Changing a nanobody against a Meiothermus RelE/ParE family toxin

The target is a type II toxin-antitoxin system RelE/ParE family toxin from Meiothermus: MRIRIPPGVRQQIESAILSQPSADASHRLRRLLNRTFREIELFPESGRKHNRHREDMRVVLVGNYRLLYLVDVEADEVILVSFVFAGLPGDALD

The starting nanobody, numbered sequentially along its chain: QVKLEESGGGSVQTGGSLRLTCAASGRTSSIYIMGWFRQAPGKEREFVSGIRWSDGSTGYADSVKGRFTISRDNAKNTVDLQMNSLKPEDTAIYYCAAKSSGRYSAISRNMDYWGQGTQVTVSS

In silico complex, binder last:
Amino acid sequence: MRIRIPPGVRQQIESAILSQPSADASHRLRRLLNRTFREIELFPESGRKHNRHREDMRVVLVGNYRLLYLVDVEADEVILVSFVFAGLPGDALD
Amino acid sequence: QVKLEESGGGSVQTGGSLRLTCAASGRTSSIYIMGWFRQAPGKEREFVSGIRWSDGSTGYADSVKGRFTISRDNAKNTVDLQMNSLKPEDTAIYYCAAKSSGRYSAISRNMDYWGQGTQVTVSS
Repeated sequence: MRIRIPPGVRQQIESAILSQPSADASHRLRRLLNRTFREIELFPESGRKHNRHREDMRVVLVGNYRLLYLVDVEADEVILVSFVFAGLPGDALD
Repeated sequence: QVKLEESGGGSVQTGGSLRLTCAASGRTSSIYIMGWFRQAPGKEREFVSGIRWSDGSTGYADSVKGRFTISRDNAKNTVDLQMNSLKPEDTAIYYCAAKSSGRYSAISRNMDYWGQGTQVTVSS
């Protein structure tokens, strides 16, 4: 499936990368994101179900961040919903 | 046509290990992805693990990451699932599945071929 990154989520990702304590940490997070994107493109069900009321909604941990995504089978797309620090209530989107 | 046959299921205690094997026969050159799904009684079939045949790229359900390892053997046309640190919640029928098209992702509805399933039972 293709990954669609809405502008708001793109800003969340960019902010997370910029907030890393070093250039090396930023590069590591970027590599981990790219690896995660490749996995969910091919195996979108690798993330755990986020909410029983939204069966198409999945979550995966990327380092210290929670990546929430929607699987749109009809469009053959994964749509990123949020990218937030784990331990914050990403549940504002629950 | 591709035929899939699972083996290696059985009963083990919590913390035990099992190795499942899926053997493919027929037009195996058309296989793009092979993988494992499982279904516990009264639950939906769920993705466990998958491997892309061409480059060995793997994926794992969050619930099995670090415990299960998928591997392929090109010479035997087999895919193995090594299951370690087994828990009672891993109890299910495990199905091998294969996909012959590269245009779609490896979700349950996109799989073209299914094995008969093999029972895995993990007791406490």

All structures and outcomes here are computational predictions, not laboratory measurements.

What does Y104R do? In the binder's CDR3, Y104 rests against target D76. The replacement is predicted to be neutral and is not kept. Arginine could pair with that aspartate, but finds no lasting partner, so the tyrosine's contact seems dispensable here.

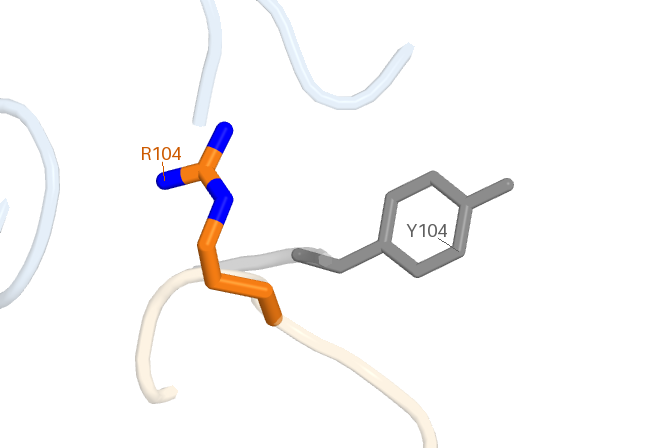
Y104R, with the old binder overlaid on the new pose and no target residue near enough to draw (close-ups show old side chains in gray, new ones in orange and target residues in blue). Only one of the repeated predictions is pictured each time, with dashes for its possible hydrogen bonds; only those that persist from model to model count as bonds in the text.

How do S105R and R109V fare together? In CDR3, S105 touches target M1 and P44, and R109 lies against target V73. The mutant scores far below the starting design. It has no reliable modelled pose, so neither replacement can be singled out.

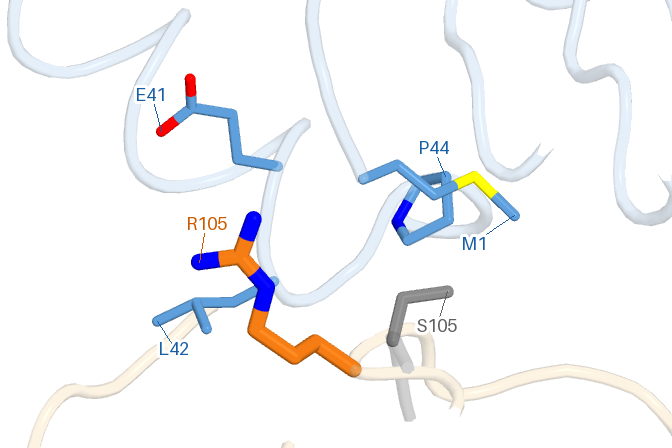
S105R with target M1, E41, L42 and P44.

What happens with R52S? This CDR2 arginine leans on target L42. Predicted affinity increases, making this the best design so far. Serine only grazes target R38, L42 and F43. Removing a long, positive side chain may relieve crowding by the hydrophobic patch, or repulsion from R38.

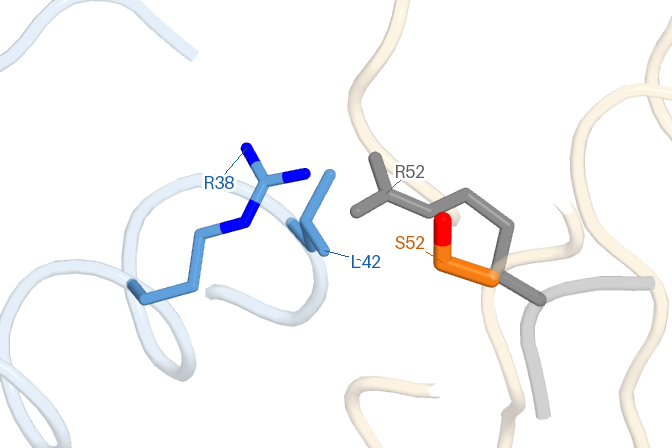
R52S with target R38 and L42.

Does I51L make a difference? I51, in CDR2, has only a glancing contact with target F43. The mutant ranks about level with the best design so far and is set aside. Leucine is just as marginal a contact, as might be expected of a similar side chain.

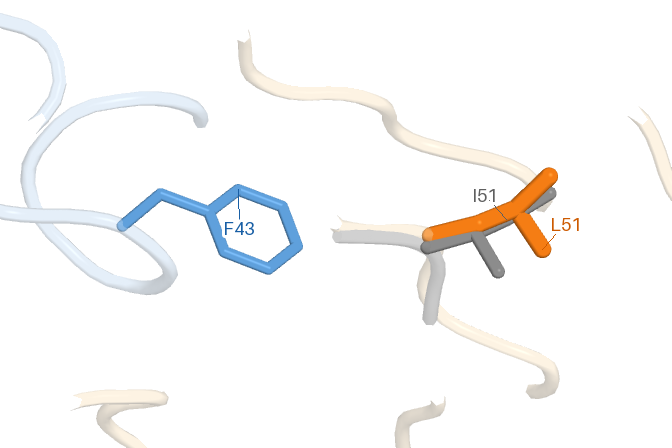
I51L with target F43.

What about S57R with Y104R? S57 in CDR2 brushes target R38, L42 and F43, while Y104 now has no consistent partner. This mutant is less likely to bind, by the model, than the best design so far. Neither arginine engages firmly, and the backbone hydrogen bond from binder A106 to target L42 disappears. That loss may matter, but cannot be assigned to either replacement.

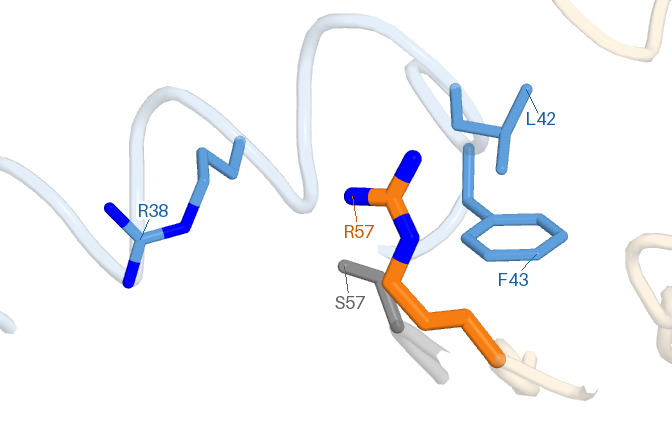
S57R with target R38, L42 and F43.

And S57R with S108H? S57 sits lightly on the same patch, and S108 in CDR3 just reaches target E45. The pair ranks worse than the best design so far and is dropped. Yet R57 forms a salt bridge with target E41, hydrogen bonds to the R38 backbone and lies along R38 and L42, while H108 hydrogen bonds to E45. Positive charge near R38, or binder D62 leaving target R48, might offset these gains, but the contacts give no clear explanation.

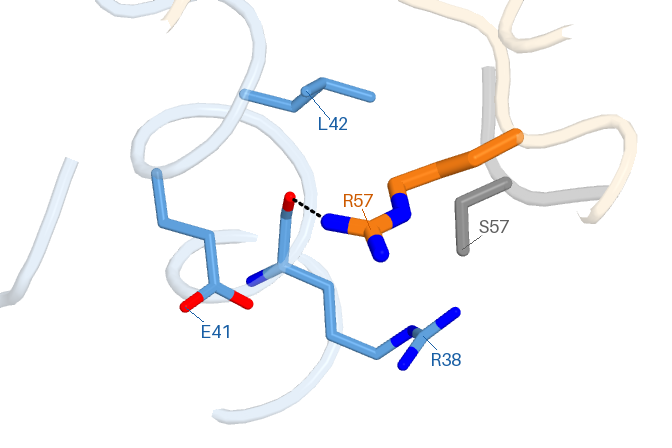
S57R with target R38, E41 and L42.

How does G50A fare? G50, at the start of CDR2, hardly meets target F43. The replacement is predicted to be deleterious. The new methyl group presses on F43, while the framework loses backbone hydrogen bonds from Y60 to target E39 and from D62 to target S46. Even a little added bulk may shift how the binder sits.

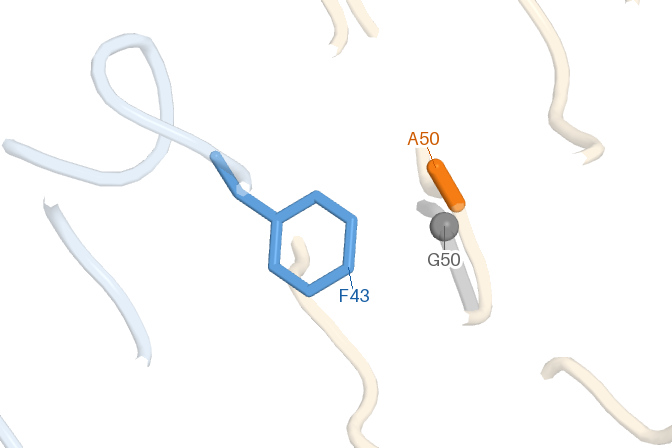
G50A with target F43.

What does S57V do? The serine makes only faint contact with target R38, L42 and F43. Predicted affinity is essentially unchanged, and the serine stays. Valine settles against R38 and L42, but the same Y60 and D62 hydrogen bonds go. Gains and losses may cancel, so losing those bonds is not always decisive.

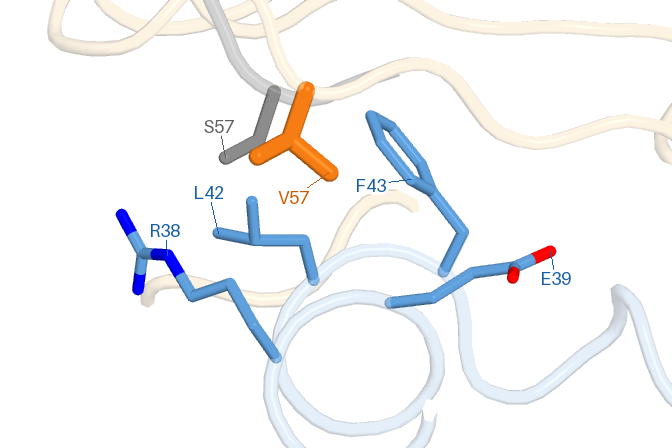
S57V with target R38, E39, L42 and F43.

What follows from I33F and D55S? I33 in CDR1 lies against target F43, and D55 in CDR2 forms a salt bridge with target R38. The mutant ranks far worse than the best design so far. No dependable pose emerges. A ring too large for the space, the removal of the negative charge, or both could be responsible.

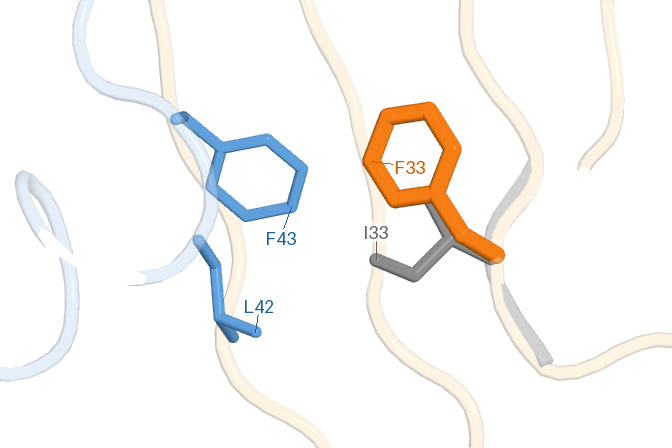
I33F, overlaid on the earlier design's pose, with target L42 and F43.

How about S54D with I107V? S54 in CDR2 skims target R38, and I107 in CDR3 covers target P44, E45 and V73. The pair is predicted to be neutral and is not carried forward. D54 makes no stable contact despite the nearby arginine. V107 gives up V73 but keeps P44 and E45, which may be enough.

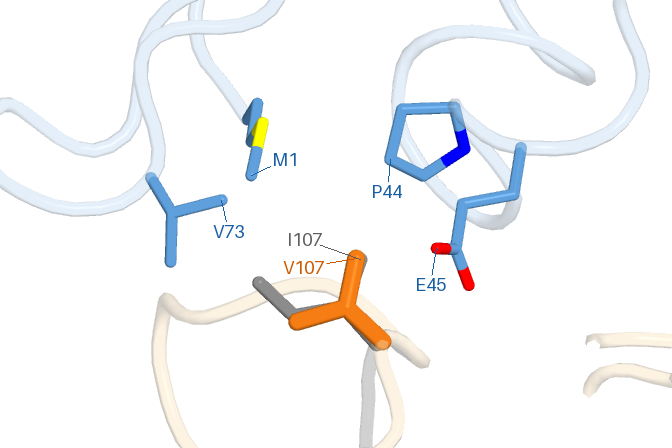
I107V with target M1, P44, E45 and V73.

What is the effect of G59V? This CDR2 glycine is in light contact with target E39, F43 and S46. Predicted affinity decreases sharply. Valine pushes against E39 and F43, the Y60 and D62 backbone hydrogen bonds vanish, and D62 also leaves target R48. A branched side chain probably wedges apart surfaces that glycine lets approach.

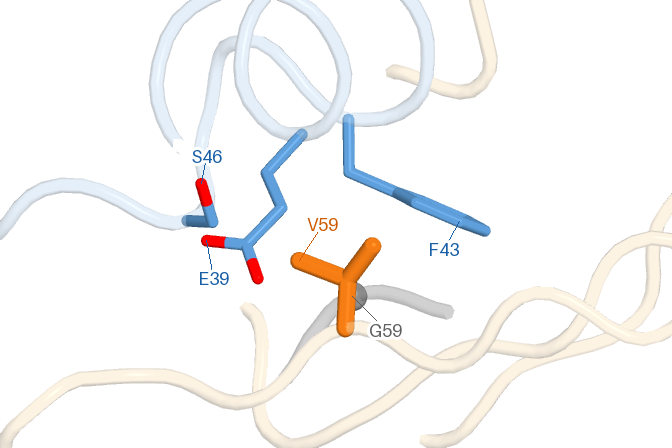
G59V with target E39, F43 and S46.

What does S52L bring? The serine now at 52 scarcely touches target R38, L42 and F43. The mutant scores below the best design so far. Leucine rests on L42, as the original arginine did. Since serine outranks both, small size seems to matter here, and charge cannot be the whole story.

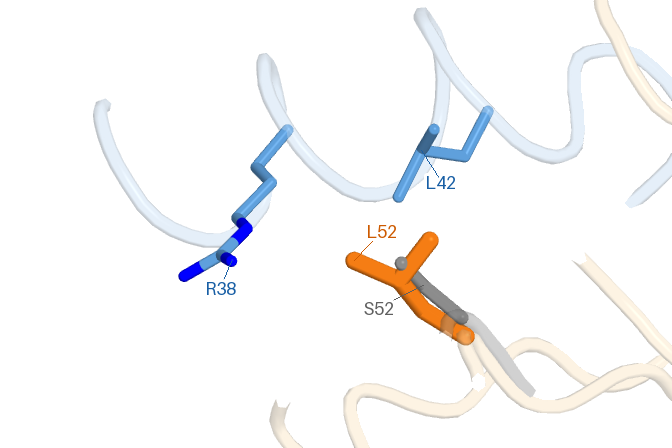
S52L with target R38 and L42.

How do G50S and T58N do together? Both CDR2 residues lie at the edge of target F43, and T58 also grazes target E39. By the model, this mutant is much less likely to bind than the best design so far. Its pose is too uncertain to read. Crowding at 50 would agree with G50A, but T58N may contribute.

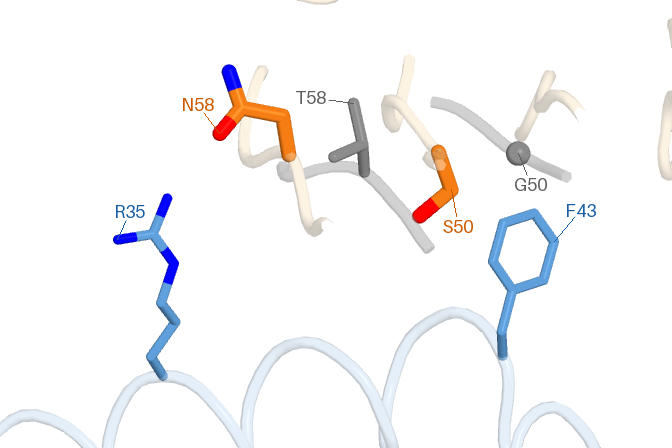
G50S and T58N with target R35 and F43.

What happens with Y104N? In the best design so far, Y104 has no persistent target contact. The replacement is predicted to be strongly deleterious. Asparagine hydrogen bonds to target D76, but the backbone bonds from binder A106 to target L42 and from binder Y60 to target E39 are lost. Arginine alone was tolerated here earlier, so a short polar side chain may pull CDR3 into a poorer position.

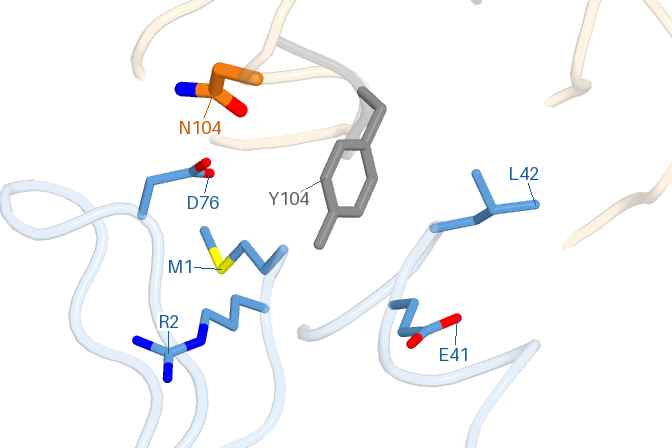
Y104N with target M1, R2, E41, L42 and D76.

What does S105L change? S105 touches target M1, L42 and P44. The mutant scores above the best design so far and takes its place. Leucine lies against target P44, D76 and E77, and its backbone hydrogen bonds to D76. Binder R103 now bonds to the target V73 backbone, and binder S57 to target R38. The larger nonpolar side chain probably seats CDR3 more snugly against the target loop around V73.

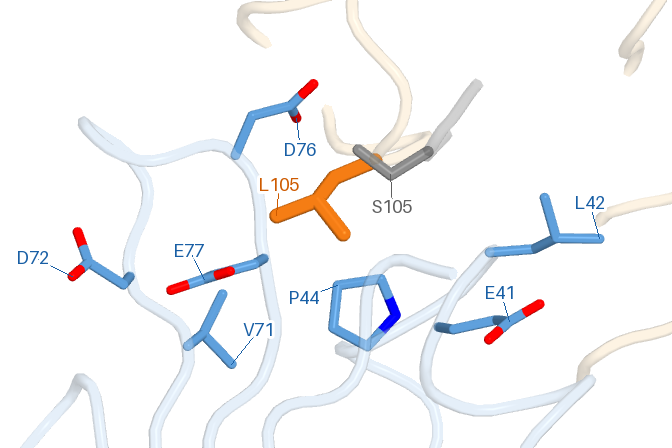
S105L with target E41, L42, P44, V71, D72, D76 and E77.

How do S57R and S108H fare with L105 in place? S57 now hydrogen bonds to target R38, and S108 has only a slight contact with target E45. Predicted affinity increases, and both replacements are kept. R57 again bridges to target E41, bonds to the R38 backbone and lies along R38 and L42, while H108 hydrogen bonds to E45. These are nearly the contacts seen when the pair ranked worse. Its value evidently depends on L105, perhaps because CDR3 is better anchored, though the shares of R57 and H108 cannot be separated.

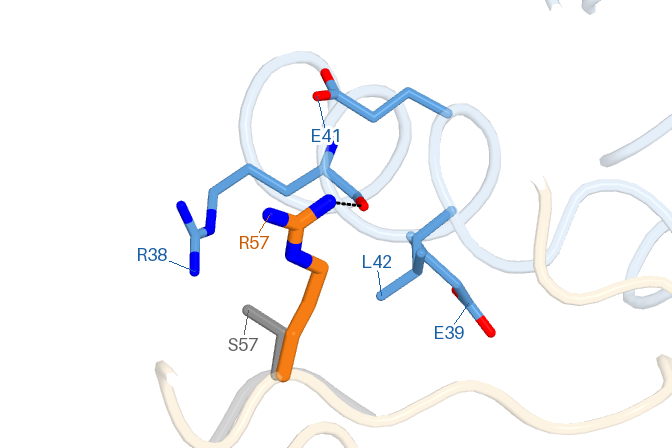
S57R with target R38, E39, E41 and L42.

What about D55N with I107A? Binder D55 pairs with target R38, and I107 spans target P44, E45 and V73. The mutant ranks worse than the best design so far and is not kept. Uncharged N55 loses the salt bridge, A107 reaches only E45, and binder R109 comes away from V73. Either the lost charge pairing or the thinner hydrophobic cover could explain the result.

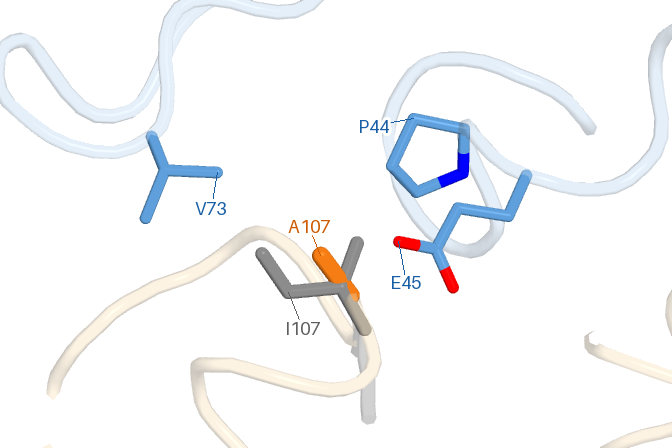
I107A with target P44, E45 and V73.

What do T58N and L105P do? T58 is on the fringe of target E39 and F43, while L105 contacts target P44, D76 and E77 and bonds to D76 through its backbone. The mutant scores far below the best design so far. N58 stays peripheral, P105 touches target M1 and P44, and binder R103 loses its hold on target V73, E74 and D76. Proline has no backbone NH and restricts loop shape, which may unseat CDR3, although T58N is never tested alone.

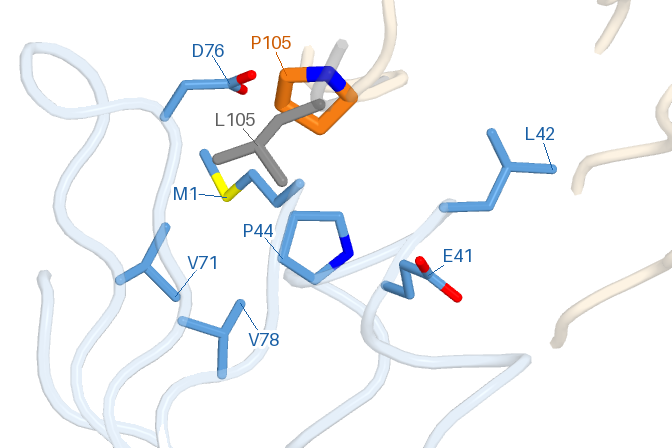
L105P with target M1, E41, L42, P44, V71, D76 and V78.

The best design overall carries R52S, S57R, S105L and S108H. It ranks far better than the start and has a confidently predicted interface.

Its sequence is: QVKLEESGGGSVQTGGSLRLTCAASGRTSSIYIMGWFRQAPGKEREFVSGISWSDGRTGYADSVKGRFTISRDNAKNTVDLQMNSLKPEDTAIYYCAAKSSGRYLAIHRNMDYWGQGTQVTVSS

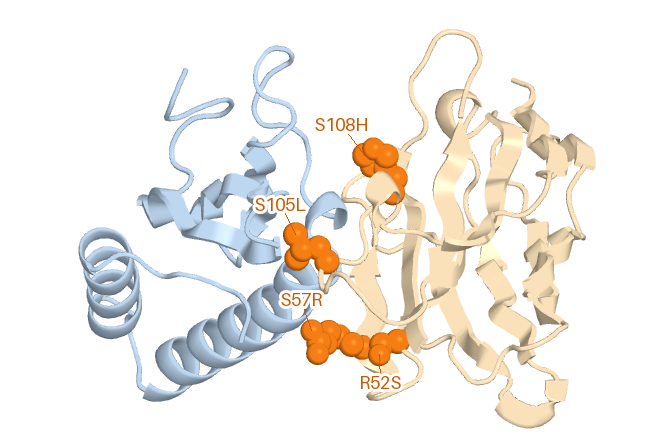
The final complex, with the target in pale blue, the binder in pale orange and the side chains that differ from the start as orange spheres.

The predictions favor nonpolar cover for target L42, F43 and P44, supplied by binder I33, F47, L105, A106 and I107, with little bulk nearby: glycine at 50 and 59, and serine at 52. In CDR3 they favor leucine at 105, which accompanies hydrogen bonds from binder R103, Y104 and L105 to the target's V73 to D76 loop. The backbone bond from A106 to target L42 also appears worth preserving.

Around this core, the favored design matches the target's charges: binder D55 with target R38, K65 with E39, and R57 with E41. H108 hydrogen bonds to target E45, and the Y60 and D62 backbones bond to target E39 and S46. The R57 and H108 pair is predicted to help only once L105 is present.

The model disfavors larger side chains at 50, 52 and 59, and asparagine at 104. Phenylalanine at 33, loss of the charge at 55, asparagine at 58, arginine or proline at 105, alanine at 107 and valine at 109 are also suspect, though each appears only in a paired mutant.